User: How can a nanobody grip a surface that mixes greasy side chains, charges of both signs and exposed loop backbone? That is the problem posed by this site on bacterial holo-[acyl-carrier-protein] synthase.

Target: MIRGIGIDIIEVARIEANIHKYGQKFLDKVFTEEEQKYCQSFRQSSKNFAGRFAAKEAVVKALGTGLTGGLSWTDLAILNNEQGKPYLALTDTFKKHFKNPLIHISISHCQEYATATAIWEE

Starting nanobody: QVQLQESGGGLVQPGGSLRLSCAASGFTLSNSDMSWVRQAPGEGREWVSFILSNSDKTYYADSVKGRFTIARDNVKNTLYLLMDSLKSDDTAVYYCAKDPPDPLALDYDYWGQGTQVTVSS

The predicted pose of the binder on its target:
Amino acid sequence: MIRGIGIDIIEVARIEANIHKYGQKFLDKVFTEEEQKYCQSFRQSSKNFAGRFAAKEAVVKALGTGLTGGLSWTDLAILNNEQGKPYLALTDTFKKHFKNPLIHISISHCQEYATATAIWEE
Amino acid sequence: QVQLQESGGGLVQPGGSLRLSCAASGFTLSNSDMSWVRQAPGEGREWVSFILSNSDKTYYADSVKGRFTIARDNVKNTLYLLMDSLKSDDTAVYYCAKDPPDPLALDYDYWGQGTQVTVSS
Repeated sequence: MIRGIGIDIIEVARIEANIHKYGQKFLDKVFTEEEQKYCQSFRQSSKNFAGRFAAKEAVVKALGTGLTGGLSWTDLAILNNEQGKPYLALTDTFKKHFKNPLIHISISHCQEYATATAIWEE
Repeated sequence: QVQLQESGGGLVQPGGSLRLSCAASGFTLSNSDMSWVRQAPGEGREWVSFILSNSDKTYYADSVKGRFTIARDNVKNTLYLLMDSLKSDDTAVYYCAKDPPDPLALDYDYWGQGTQVTVSS
């Protein structure tokens, strides 16, 4: 049973501008250390960051309540398996708040945009 | 209702020190990203310092690094800015601000009334 669906689209340039203007402050607010290390392994890291941002926004939209109850953007992480496929990792705090949600994600990007979808199942 | 109240400003000579306080009500301070922002007369707002929610990570503008320290007391629900080695360029109204949940938002969610810091000989 699908409980929610979320989609987000973001300009890669907006992410790039925030990284340029705010540096590590912006990265630490939105991305886990593991996510940062992975994205920064690519020359065009802004696309990877934008994809992860879009995925996190899509997840939050699918849940429908926003980040409440002391949750932060780093309570969600977009990690990669050995084959490079992205998957969603949630902290214990996040899982407790939403009662162990089952969420699927998909991410796509082009030169100028990143987009993601999230489906919340029961 | 969210409210922020700054205090601790005043007149100080160059090289002096001040501690600003920001009492928060209507929300748990440690659950929000928090900033200090200042505005000198006739100028735009300048970000000064930031503390990340639920973390000890702190950030500073280049103009204040090594002189200012942001801190929070979760028991008192209060944010601080410890200012050392003050310069005339630090003269401004200092605001405590609650950062929005959206990291790409163009403005802060809530501001205090500000506290005046004046550094002059």

Model: It has to cover nonpolar surface while giving partners to the polar groups it takes out of water. At the start, P103 and L104 in the binder's CDR3 meet a hydrophobic patch around target F26 and F53. Binder D33 and D99 form salt bridges with target K29, and binder K57 pairs with target D28. Numbering runs sequentially along each chain, without an antibody scheme. All structures and binding effects here are computed, and only experiments could confirm them.

User: What does S53P do in CDR2, where the serine only grazes target S72?

Model: This candidate underperforms in silico against the starting design, which remains the reference, meaning the best design so far. The proline rests on target G70 and S72, but neighboring binder L52 loses contact with target D28 and K29 while binder F50 gains it. Proline's restricted backbone may reshape the loop unfavorably.

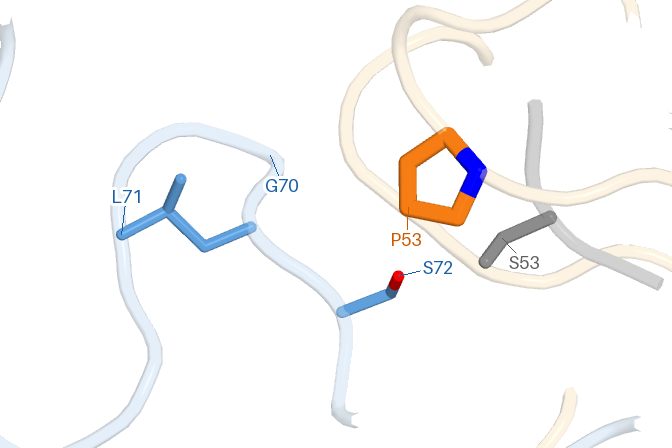
S53P beside target G70, L71 and S72, with the old side chain gray, the new one orange and target residues blue. Each close-up shows one of several predicted models, with close polar atoms joined by dashes; the text follows the consensus of the predictions, so the two can differ.

User: In CDR3, the backbone of P101 hydrogen-bonds to target W73. What about P101R?

Model: The replacement is predicted to be harmless but brings no gain, so it is not kept. Arginine preserves that bond, lies against target L67 and hydrogen-bonds to its backbone. The added contact may only repay the cost of ordering a long, flexible side chain.

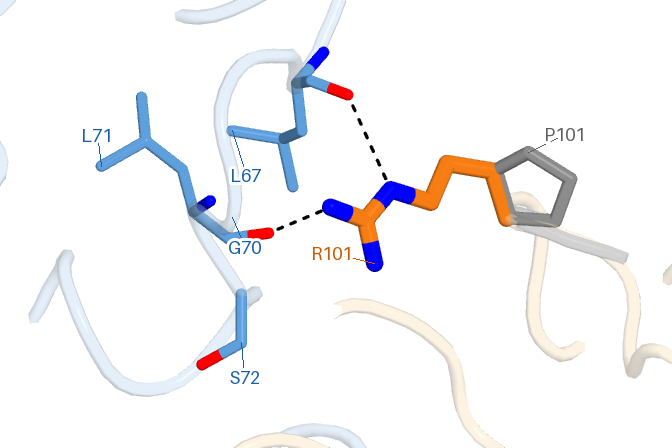
P101R with target L67, G70, L71 and S72.

User: And L106M, at a CDR3 leucine with no lasting target contact?

Model: The predicted effect is neutral, and the reference stays. Methionine finds no consistent partner either, which probably explains the indifference.

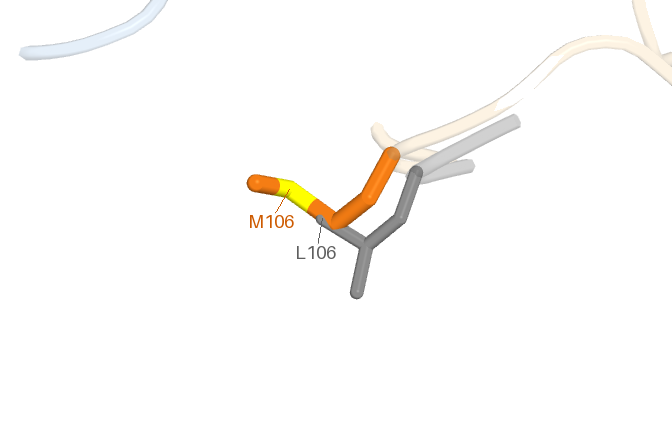
L106M, with no target residue near enough to be drawn.

User: Binder L52 in CDR2 sits against target D28 and K29, and binder P101 bonds to target W73. How does L52F/P101R fare?

Model: It is a far poorer predicted binder and is dropped. No reliable bound arrangement emerges, so there are no new contacts to read. Since P101R alone is neutral, suspicion falls on the bulkier, more rigid phenylalanine.

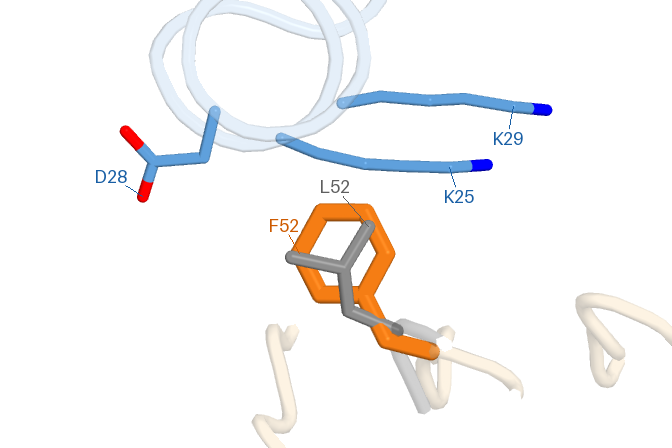
L52F near target K25, D28 and K29.

User: What about P101R/L106M, replacing both the proline that bonds to target W73 and the unengaged leucine?

Model: The pair outperforms the start in silico and becomes the reference. Binder R101 keeps the bond to target W73 and hydrogen-bonds to the backbone of target L67, G69 and L71, while binder M106 still lacks a stable partner. Arginine's guanidinium group is well suited to gathering a loop's carbonyl oxygens, which may underlie the gain. Neither replacement helps alone, however, and the contacts don't reveal how methionine contributes.

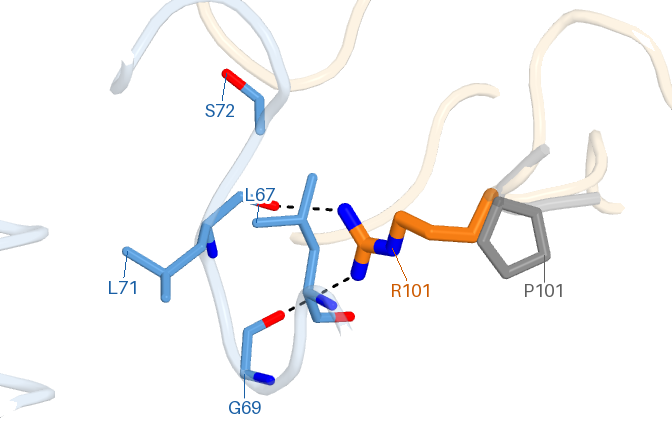
P101R alongside target L67, G69, L71 and S72.

User: N31 in CDR1 now lies against target G69 and G70. What happens with N31D?

Model: The predicted effect is negative, so asparagine stays. Aspartate touches the same glycines and has nearly the same shape, which points to charge. A carboxylate may be uncomfortable near backbone carbonyls, with no positive partner to offset its loss of water.

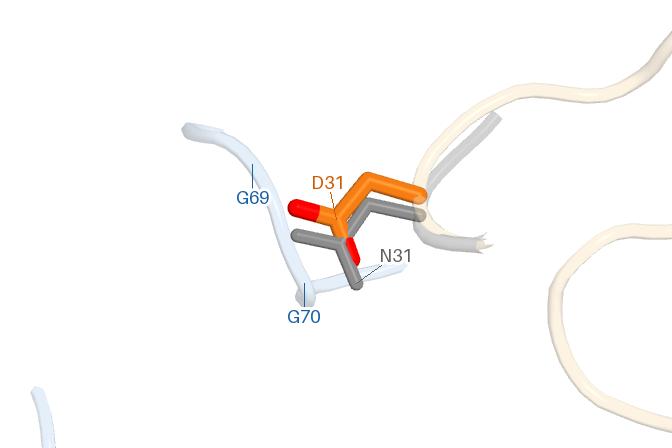
N31D next to target G69 and G70.

User: Y59 in CDR2 touches target K25 and hydrogen-bonds to target D28, while L104 in CDR3 nestles among target R14, N18, F26 and F53. What does Y59E/L104W do?

Model: It is predicted to be very harmful and is set aside. The nanobody cannot be placed with confidence. Glutamate could repel target D28, and tryptophan could overfill the leucine's space, but this candidate cannot separate those effects.

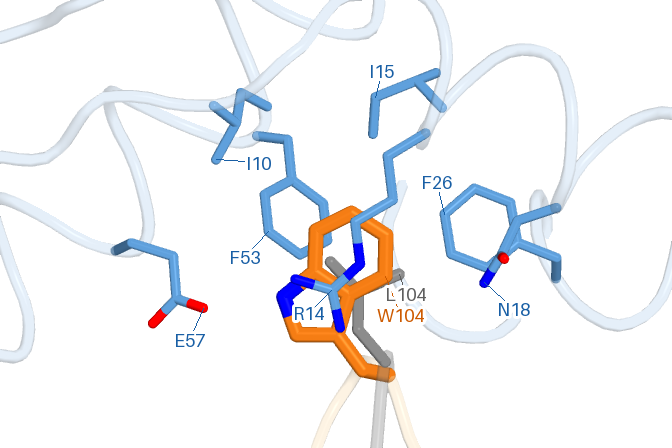
L104W among target I10, R14, N18, F26 and F53.

User: Consider F50W/R101K. F50 in CDR2 leans on target K25, and binder R101 bonds to the backbone of the target loop around G69.

Model: This candidate underperforms badly in silico, leaving the reference unchanged. Tryptophan contacts target K25 and K29. Lysine keeps the bonds to target L71 and W73 but loses those to L67 and G69. Its amine probably cannot span the loop as guanidinium does, though crowding by the tryptophan may also be responsible.

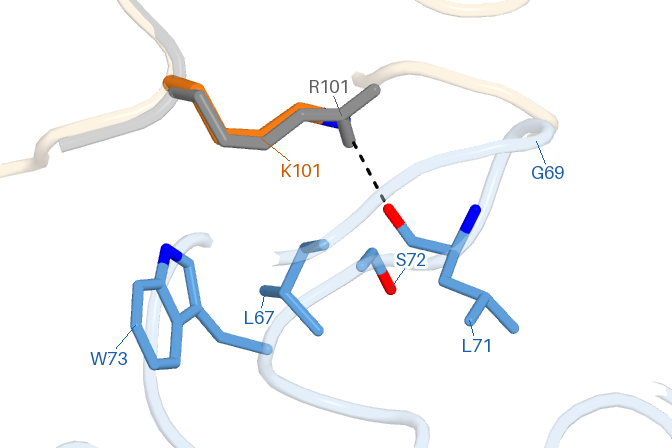
R101K with target L67, G69, L71, S72 and W73.

User: What if L104S alone replaces the leucine that meets target R14, N18, F26 and F53?

Model: The predicted effect is strongly negative, and leucine is retained. No dependable model of the complex results. A small polar serine cannot cover the target's phenylalanines as leucine does, suggesting that this position is a hydrophobic anchor.

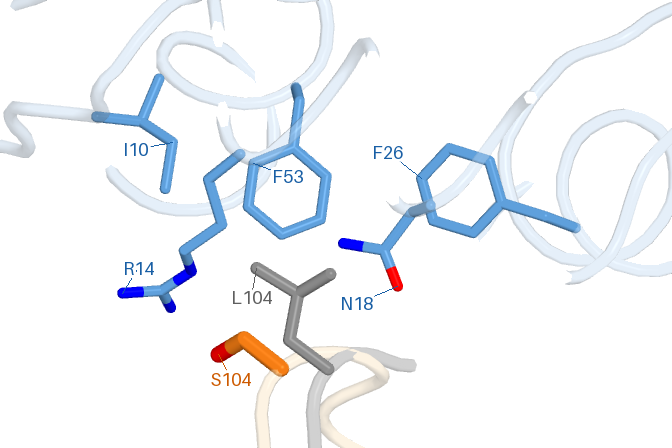
L104S facing target I10, R14, N18, F26 and F53.

User: P100 in CDR3 makes a backbone hydrogen bond to target K29. How does P100G compare?

Model: It gives a better predicted binder, so the reference now carries P100G/P101R/L106M. Glycine only brushes target K29, and binder R101 loses its bond to target L71, but binder M106 now settles against target Y22. Freeing the backbone plausibly lets CDR3 seat better as a whole, even at the price of individual hydrogen bonds.

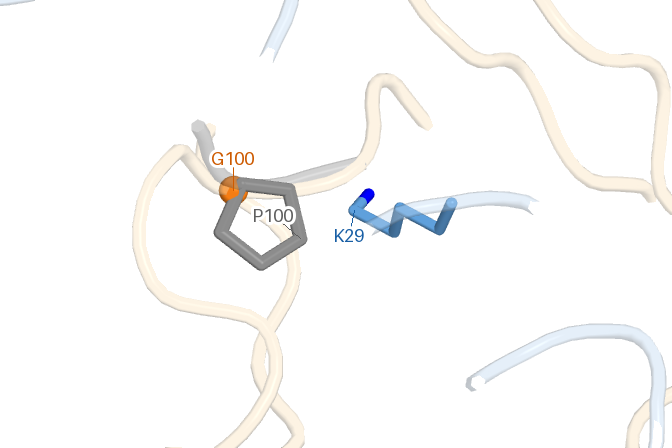
P100G beside target K29.

User: What about N31H/L52H? Binder N31 touches target G70, and binder L52 touches target D28 and K29.

Model: Together they are predicted to be harmless, without an advantage, and neither is adopted. Binder H31 still meets target G70, while binder H52 hydrogen-bonds to the backbone of target D28 and contacts target K29 and T74. Elsewhere, binder Y108 gains a hydrogen bond to target K25 as binder Y59 loses its bond to target D28. Gains and losses may roughly cancel.

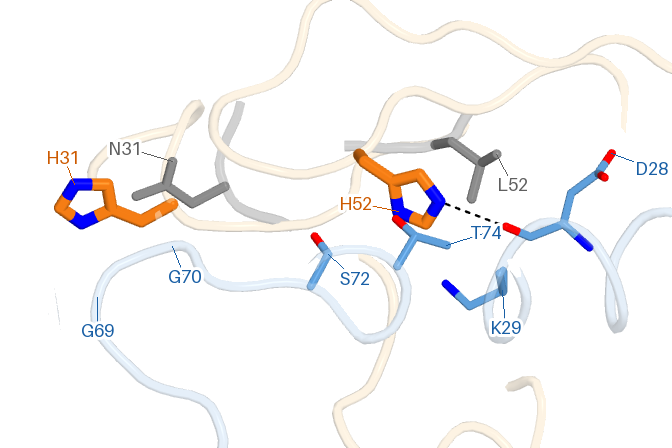
N31H/L52H with target D28, K29, G69, G70, S72 and T74.

User: D33 in CDR1 forms a salt bridge with target K29. What comes of D33I?

Model: That replacement is predicted to be harmful, so aspartate remains. Isoleucine touches the lysine but cannot pair with its charge, and binder L52 loses its hold on target D28 and K29. New contacts from binder F50 and Y108 apparently fail to compensate.

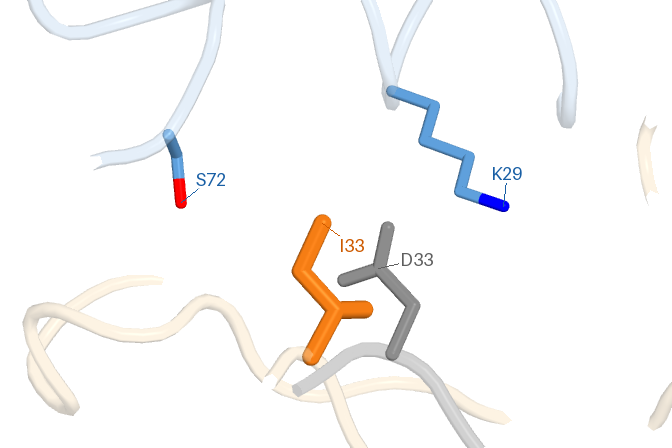
D33I near target K29 and S72.

User: Binder F50 rests on target K25, and P103 in CDR3 on target K29 and V30. How does F50Y/P103W do?

Model: It underperforms the reference in silico and is not carried forward. Tyrosine keeps the contact with target K25. Tryptophan extends to target F53, W73 and E57, hydrogen-bonding to the last, but binder L104 loses contact with target I10. The large ring may disturb its anchoring neighbor, although the tyrosine's role is not isolated. Touching more of the target need not mean fitting it better.

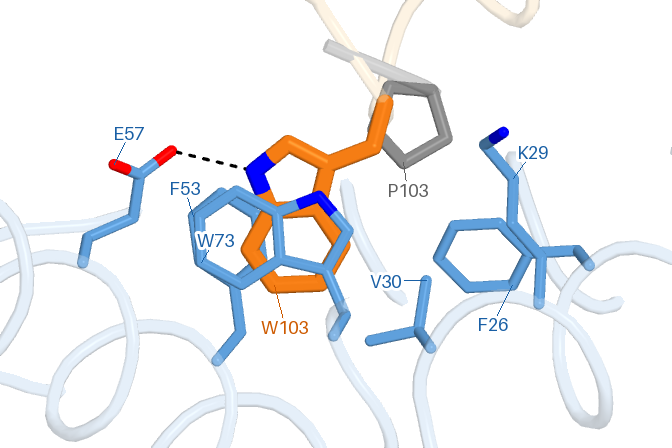
P103W among target F26, K29, V30, F53, E57 and W73.

User: What does L52F do by itself, at the leucine lying across target D28 and K29?

Model: It makes a much poorer predicted binder, and the reference holds. The prediction yields no trustworthy placement on the target. Histidine is tolerated here alongside N31H, so a ring as such seems acceptable. Phenylalanine may be too large, or lack the hydrogen-bonding ability that a ring needs beside these charged residues.

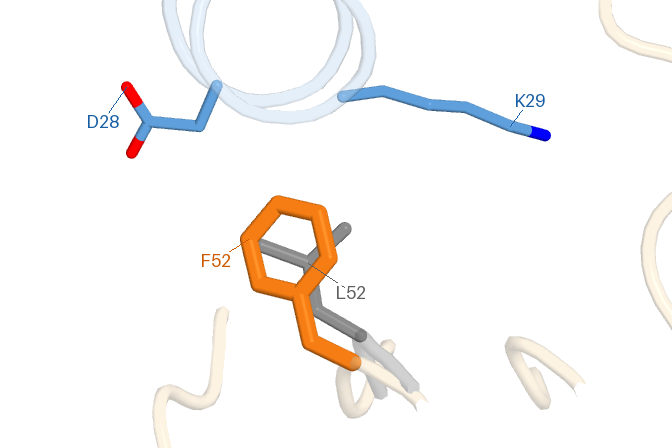
L52F beside target D28 and K29.

User: Binder G100 makes only glancing contact with target K29. What about G100E?

Model: The predicted effect is negative, and glycine stays. Glutamate hardly reaches the lysine and forms no salt bridge, so the contacts explain little. With glycine favored over both proline and glutamate, this position probably benefits from backbone freedom or the absence of a side chain.

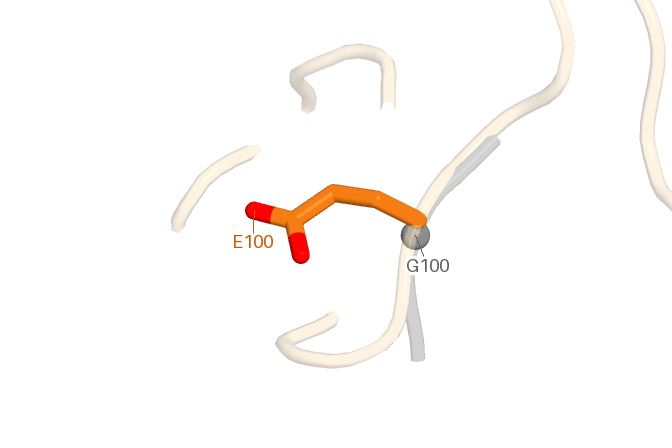
G100E, with no target residue within drawing distance.

User: In CDR2, N54 hydrogen-bonds to target S72, and D56 has no persistent target contact. How does N54R/D56G turn out?

Model: The pair is predicted to be helpful and joins the reference. Binder R54 trades the hydrogen bond for a salt bridge with target D75, while binder G56 remains unengaged. The new charge pair is a plausible cause, but removing the aspartate could also relax the loop or ease repulsion from the target's acidic residues, so neither replacement can take sole credit.

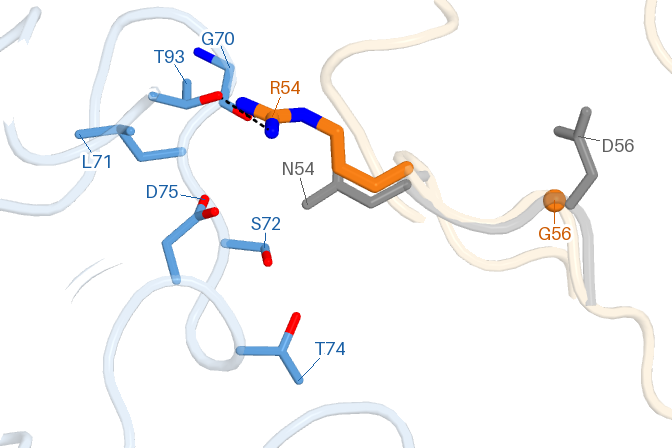
N54R/D56G with target G70, S72, T74, D75 and T93.

User: And D33I/L52F, changing both the aspartate paired with target K29 and the leucine against target D28 and K29?

Model: This candidate underperforms by a wide margin in silico and is discarded. Isoleucine contacts target K29 and phenylalanine contacts target D28 and K29, but the salt bridge from binder position 33 is gone, and binder P103 no longer touches that lysine. Each replacement is unfavorable separately, and a greasier surrounding seems a poor match for these charges.

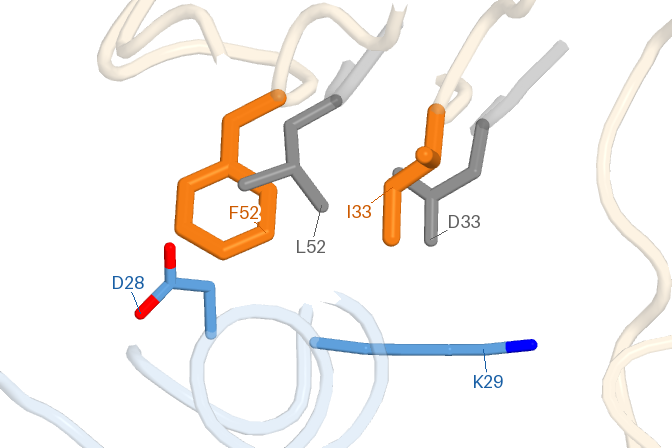
D33I/L52F next to target D28 and K29.

User: Which design comes out best overall?

Model: The one carrying N54R/D56G/P100G/P101R/L106M. It is a far better predicted binder than the start, with an interface modelled at moderate confidence.

Final nanobody: QVQLQESGGGLVQPGGSLRLSCAASGFTLSNSDMSWVRQAPGEGREWVSFILSRSGKTYYADSVKGRFTIARDNVKNTLYLLMDSLKSDDTAVYYCAKDGRDPLAMDYDYWGQGTQVTVSS

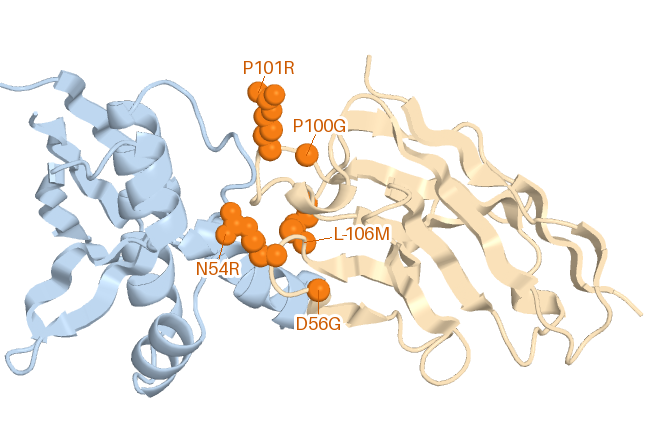
The whole final complex, with the target pale blue, the binder pale orange and side chains that differ from the start as orange spheres.

User: What does this target want from a binder?

Model: The predictions favor moderately sized nonpolar side chains on the hydrophobic patch: binder P103 against target V30, F53 and W73, binder L104 against target I10, F26 and F53, and binder M106 against target Y22, K25 and F26. Around them, they favor complementary charges, with binder D33 and D99 at target K29, binder K57 at target D28, and binder R54, introduced with G56, at target D75. Binder W47, F50 and Y59 cover target K25.

Within CDR3, they favor glycine at 100 and arginine at 101 together with methionine at 106. The arginine's bonds to the target loop are not evident in the final model, so its role is less certain.

They argue against proline at binder position 53, acidic residues at 31 or 100, phenylalanine at 52, serine at 104, and exchanging the charge at 33 for isoleucine. Tryptophan at 50, 103 or 104 also appears only in poorer predicted binders, though always with another replacement that may share the blame.